Side-chain substitutions in a minibinder against a DUF2442 protein

Target, a DUF2442 domain-containing protein from Suipraeoptans intestinalis (possibly one domain of it): MYMVFHHAAKELRLLGEGVLEVDFVNGERRRYDMKVLIPKIPCMKRLIEEEDFFQKGVLSPAGWGIRWDDEVDTDIEEIYVNGVAI

Starting binder, 91 residues: SEEEEREAEEILRPLYSADALQQLRYRISRDPERYRELAEALREAYEAGDEEAFAFVYAQIFHRPDFLPLYENPELFEALVGYIEAVAAAQ

The site combines the target's N-terminal residues, a patch around its Ile41 and Cys43, its exposed Trp64, and an acidic stretch from Asp70 to Glu78. The binder meets it with helices 2, 3 and 4 and nearby loops. All structures and binding effects here are computed, and none is measured. Each round modifies the best design so far, called the reference. Substitutions are always in the binder, and target residues are identified as such.

Round 1. Tyr26Trp is far inferior by the score. On helix 2, Tyr26 lies against target Leu37, Lys40, Ile41 and Glu78, and hydrogen-bonds to that glutamate. The tryptophan variant yields no reliable binding mode, so its contacts cannot be read. The larger ring, which lacks the hydroxyl, may fit this spot poorly.

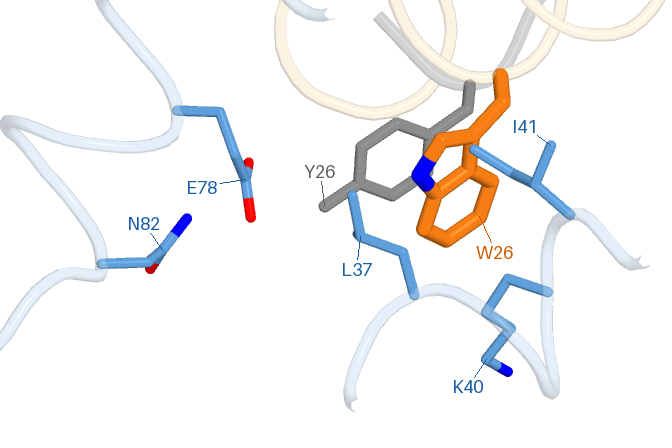
Tyr26Trp beside target Leu37, Lys40, Ile41 and Glu78, with the old side chain gray, the new one orange and target residues blue. Here and below, any dashes link polar atoms that lie close in one sampled model; the discussion ignores those that don't recur across predictions.

Round 2. His63Asn is predicted to be tolerated, with no real gain. The loop histidine rests on target Trp64, Gly65 and Asp75, whereas asparagine hydrogen-bonds to target Asp73 and the Thr74 backbone. Packing and polar bonds seem to trade evenly, and the reference stands.

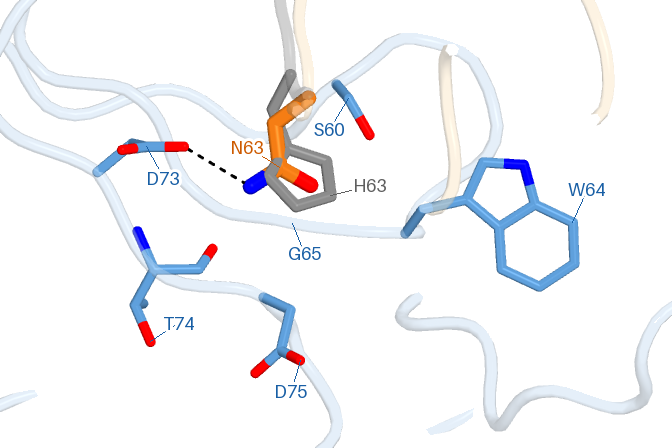
His63Asn with target Trp64, Gly65 and Asp73 to Asp75.

Round 3. With Arg30Lys, the modelled interface deteriorates. Arg30, on helix 2, forms salt bridges to target Asp75 and Glu78 and lies against Glu77, while lysine only grazes target Asn82. Since the charge is unchanged, arginine's reach and broad guanidinium group are probably what let it span two carboxylates.

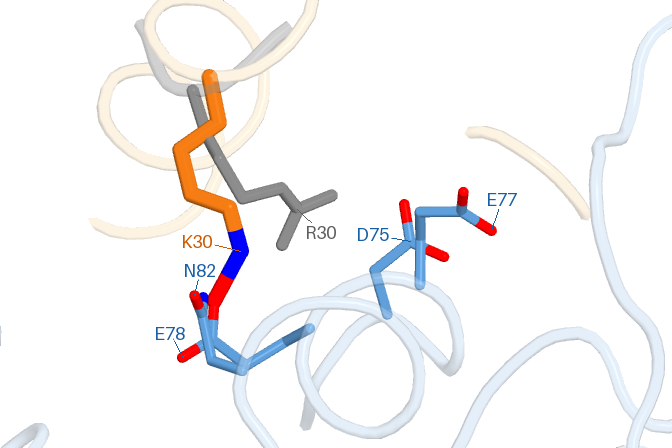
Arg30Lys with target Asp75, Glu77, Glu78 and Asn82.

Round 4. Asp19Ala leaves the score essentially level and is not kept. Alanine preserves this helix 2 position's contact with target Cys43 and removes a negative charge near target Glu71. Any relief may be offset elsewhere, since binder Ser17 stops touching target Glu71 and binder Tyr35 loses its hydrogen bond to target Asp75.

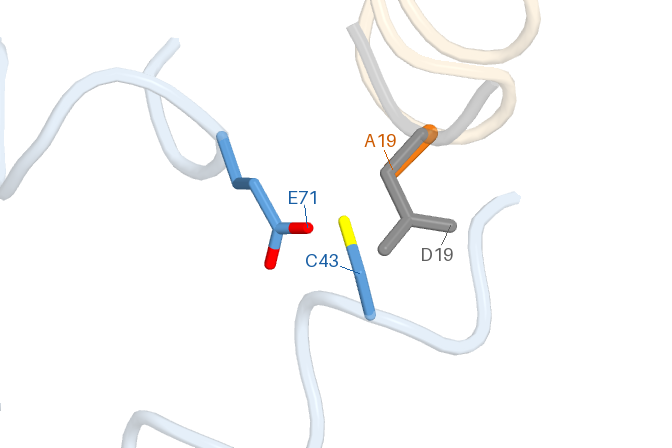
Asp19Ala with target Cys43 and Glu71.

Round 5. His63Phe is superior by the score and becomes the reference. Phenylalanine retains the contacts with target Trp64, Gly65 and Asp75 and extends them to Asp73 and Thr74. Binder Arg64 also gains a salt bridge to target Asp70, while binder Arg34 exchanges a hydrogen bond to target His6 for contact with Glu77. Given the neutral result with asparagine, broader ring packing looks more useful here than hydrogen bonding.

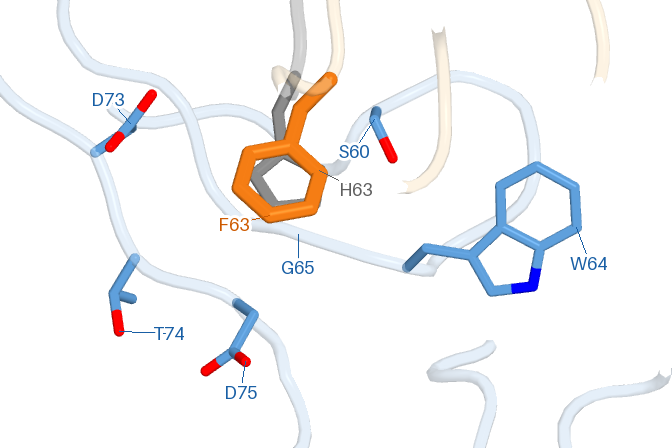
His63Phe with target Trp64, Gly65 and Asp73 to Asp75.

Round 6. Gln23Asn/Glu40Arg/Phe56Ile is predicted to be advantageous, and all three are carried forward. On helix 2, the shorter Asn23 gives up target Cys43 and Met44 but keeps Ile41 and the hydrogen bonds to the Glu71 and Asp73 backbone, adding one to the Asp73 side chain. Position 40, on helix 3, has no lasting target contact either way, and Ile56 on helix 4 touches target Trp64 as phenylalanine did. The added bond is a plausible contributor, but no substitution here is tested alone.

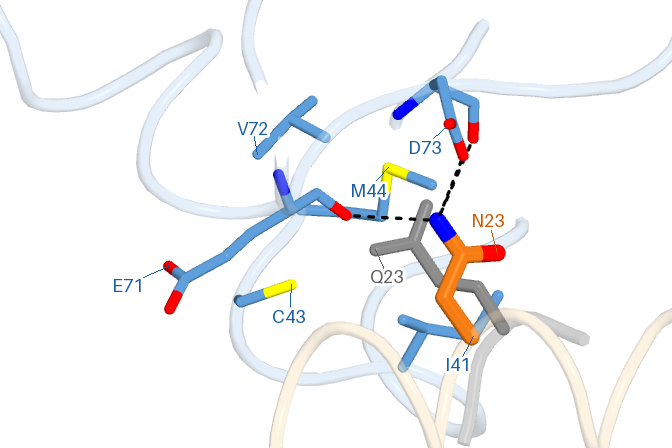
Gln23Asn with target Ile41, Cys43, Met44 and Glu71 to Asp73.

Round 7. Under Tyr26Glu/Arg30Gln/Arg64Glu, the modelled interface deteriorates sharply. Glu26 still touches target Lys40 and Ile41 but loses Leu37 and Glu78. Gln30 forfeits both salt bridges and just brushes target Lys40. In the loop, Glu64 pairs with target Arg67 but now puts a like charge beside target Asp70. The blame cannot be apportioned, though making the binder more negative against an acidic surface is likely unhelpful.

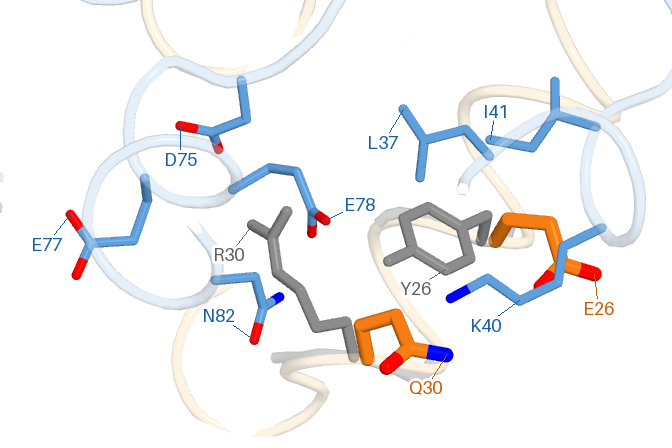
Tyr26Glu and Arg30Gln with target Leu37, Lys40, Ile41, Asp75, Glu77 and Glu78.

Round 8. Ala20Gln makes no appreciable difference to the score, so alanine stays. From helix 2, glutamine keeps the contact with target Glu71 and adds a hydrogen bond to the backbone of target Asp70. However, binder Ser17 and Asp19 lose touch with target Glu71, and binder Ile56 with target Trp64, which may cancel the benefit.

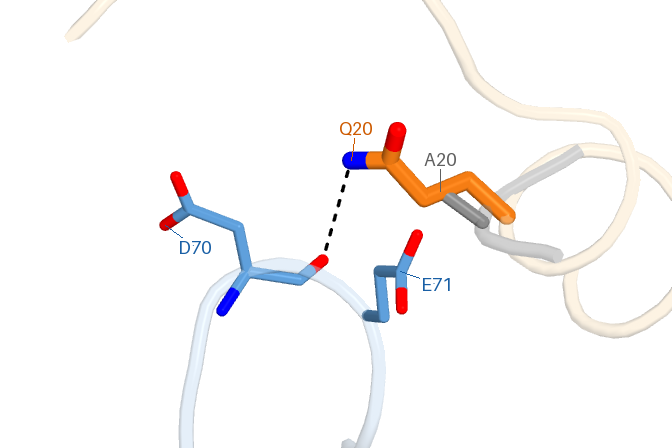
Ala20Gln with target Asp70 and Glu71.

Round 9. Gln60Phe is predicted to be severely damaging. Gln60, on helix 4, lies against target Trp64. Phenylalanine keeps that contact and adds target Phe5, while binder Ile56 loses target Trp64. These contacts do not explain so large a drop, though a rigid ring may be hard to accommodate here.

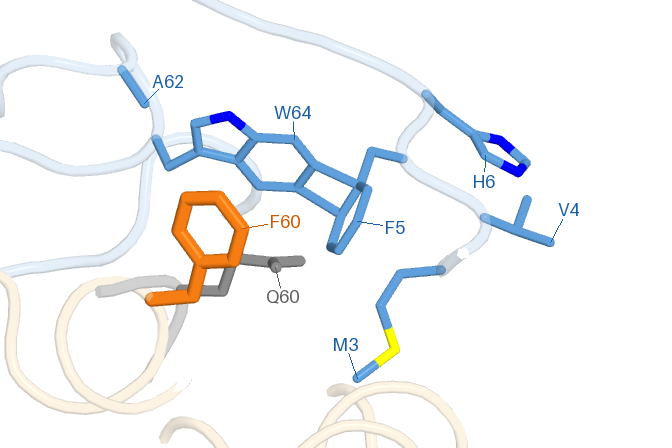
Gln60Phe with target Met3 to His6 and Trp64.

Round 10. Gln60Met is tolerated in the prediction but brings no advantage, and is not adopted. Methionine stays on target Trp64 and also reaches target His6. It is flexible and unbranched like glutamine, which suggests that phenylalanine's problem is its shape more than its hydrophobicity.

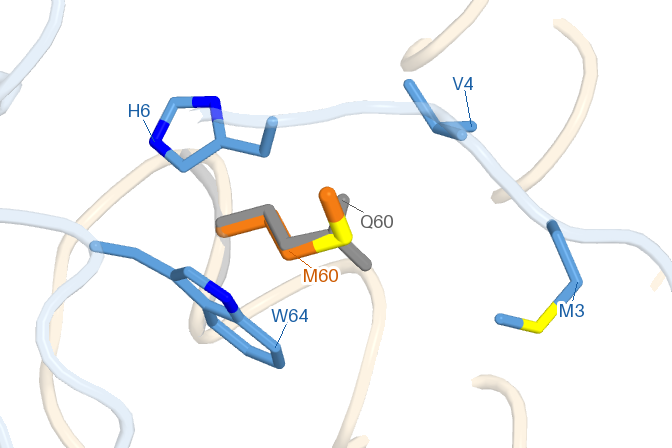
Gln60Met with target Met3, Val4, His6 and Trp64.

Round 11. By the score, Arg27Gln is markedly inferior. Arg27, on helix 2, forms a salt bridge with target Asp73 and lies against Asp75, and glutamine keeps only the latter contact. Binder Asp19, Ala20 and Asn23 also lose their interactions with target Glu71, so the ion pair may help seat this stretch of helix.

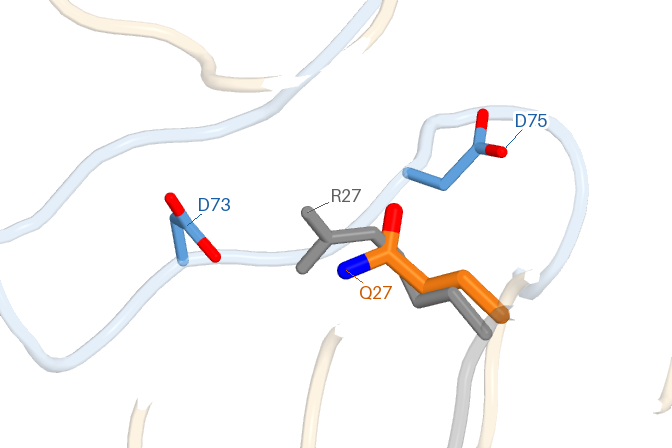
Arg27Gln with target Asp73 and Asp75.

Round 12. Asp19Phe/Tyr26Val/Arg27Tyr is predicted to be highly damaging. No dependable complex emerges, so the new contacts are unknown. The variant puts a bulky ring at the position facing target Cys43 and Glu71, removes the Tyr26 ring and hydroxyl, and takes away the charge that pairs with target Asp73. Any of these could contribute.

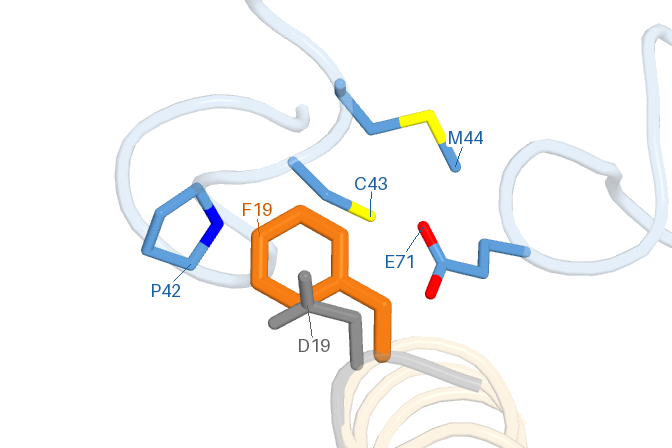
Asp19Phe, laid onto the earlier design's pose, with target Pro42, Cys43, Met44 and Glu71.

Round 13. The modelled interface deteriorates greatly with Arg27His. Histidine touches target Thr74 and Asp75 and hydrogen-bonds to the Asp75 backbone, but the salt bridge to target Asp73 is gone, as is the one from binder Arg34 to target Glu77. As with glutamine, a shorter, largely neutral side chain apparently cannot replace the ion pair.

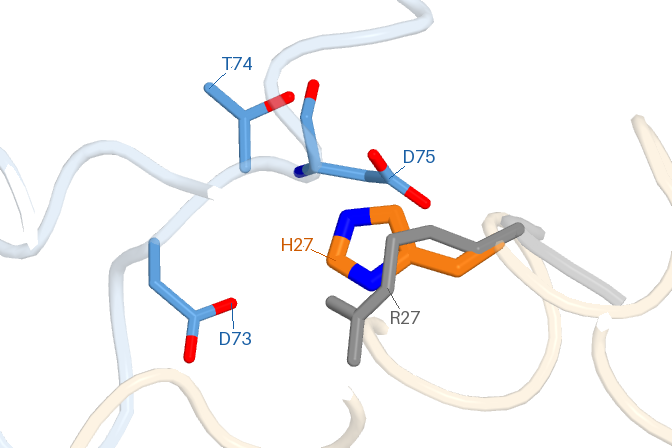
Arg27His with target Asp73, Thr74 and Asp75.

Round 14. Arg30His is inferior by the score. Histidine makes only glancing contact with target Lys40, abandoning Asp75 and Glu78. Binder Arg34 switches its salt bridge from target Glu77 to Asp75, seemingly without making up the loss. Together with the lysine result, this points to a preference for arginine itself.

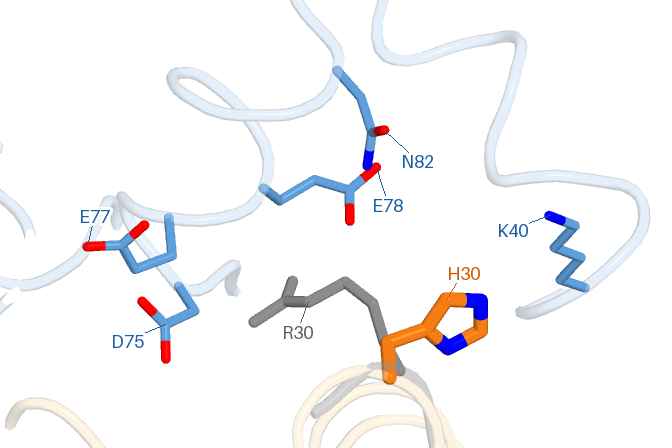
Arg30His with target Lys40, Asp75, Glu77, Glu78 and Asn82.

Round 15. Leu38Asp is predicted to be damaging. Leu38, on helix 3, rests against target Val4, whereas aspartate finds no stable partner. Binder Ile56 also loses target Trp64, and binder Arg34 shifts from target Glu77 to Asp75. A short, charged side chain is probably a poor match for the nonpolar valine.

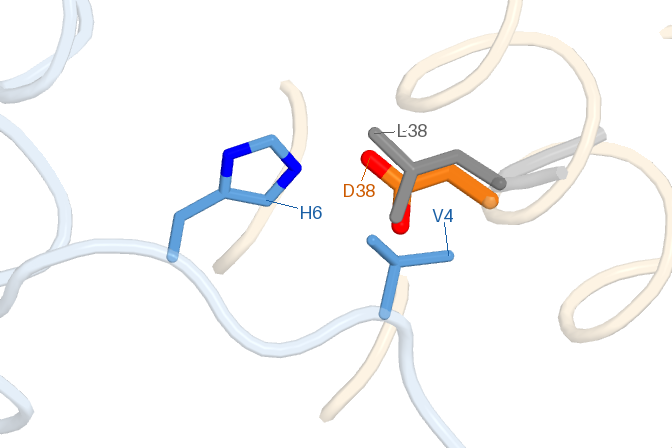
Leu38Asp with target Val4 and His6.

Round 16. With Pro65Asp, the modelled interface improves, making this the new reference. Neither residue at this loop position has a persistent target contact, but neighbouring binder Arg64 gains a salt bridge to target Asp73. The effect is presumably indirect, perhaps because removing proline frees the loop to reposition that arginine.

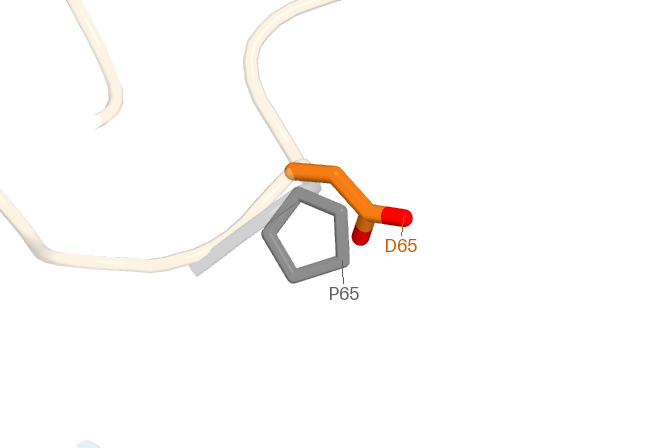
Pro65Asp, with no target residue near enough to be drawn.

The best design overall carries Gln23Asn/Glu40Arg/Phe56Ile/His63Phe/Pro65Asp. It is far superior to the start by the score, and its interface is predicted with confidence.

Final binder: SEEEEREAEEILRPLYSADALQNLRYRISRDPERYRELARALREAYEAGDEEAFAIVYAQIFFRDDFLPLYENPELFEALVGYIEAVAAAQ

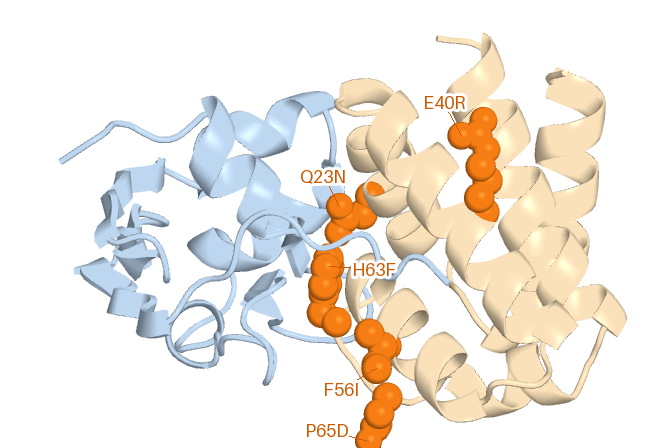
The whole final complex, with the target pale blue, the binder pale orange and side chains that differ from the start as orange spheres.

The predictions favor a binder that meets the target's acidic stretch with arginines: Arg27 for target Asp73 and Arg30 for target Asp75 and Glu78, supported in the model by binder Arg34 and Arg64. They also favor Tyr26 against target Leu37, Lys40, Ile41 and Glu78, Phe63 across target Trp64 and Asp73 to Asp75, and nonpolar Leu38 on target Val4. Binder position 60 suits a flexible glutamine or methionine, and position 65 does better with aspartate than proline. Asn23 bonds to the target backbone, though its benefit is seen only alongside Arg40 and Ile56, while positions 19 and 20 allow some variation.

The predictions argue against replacing Arg27 or Arg30, even with lysine at 30, and against tryptophan at 26, phenylalanine at 60 or aspartate at 38. An extra hydrogen bond or contact does not by itself improve the computed result, particularly when an existing salt bridge is lost.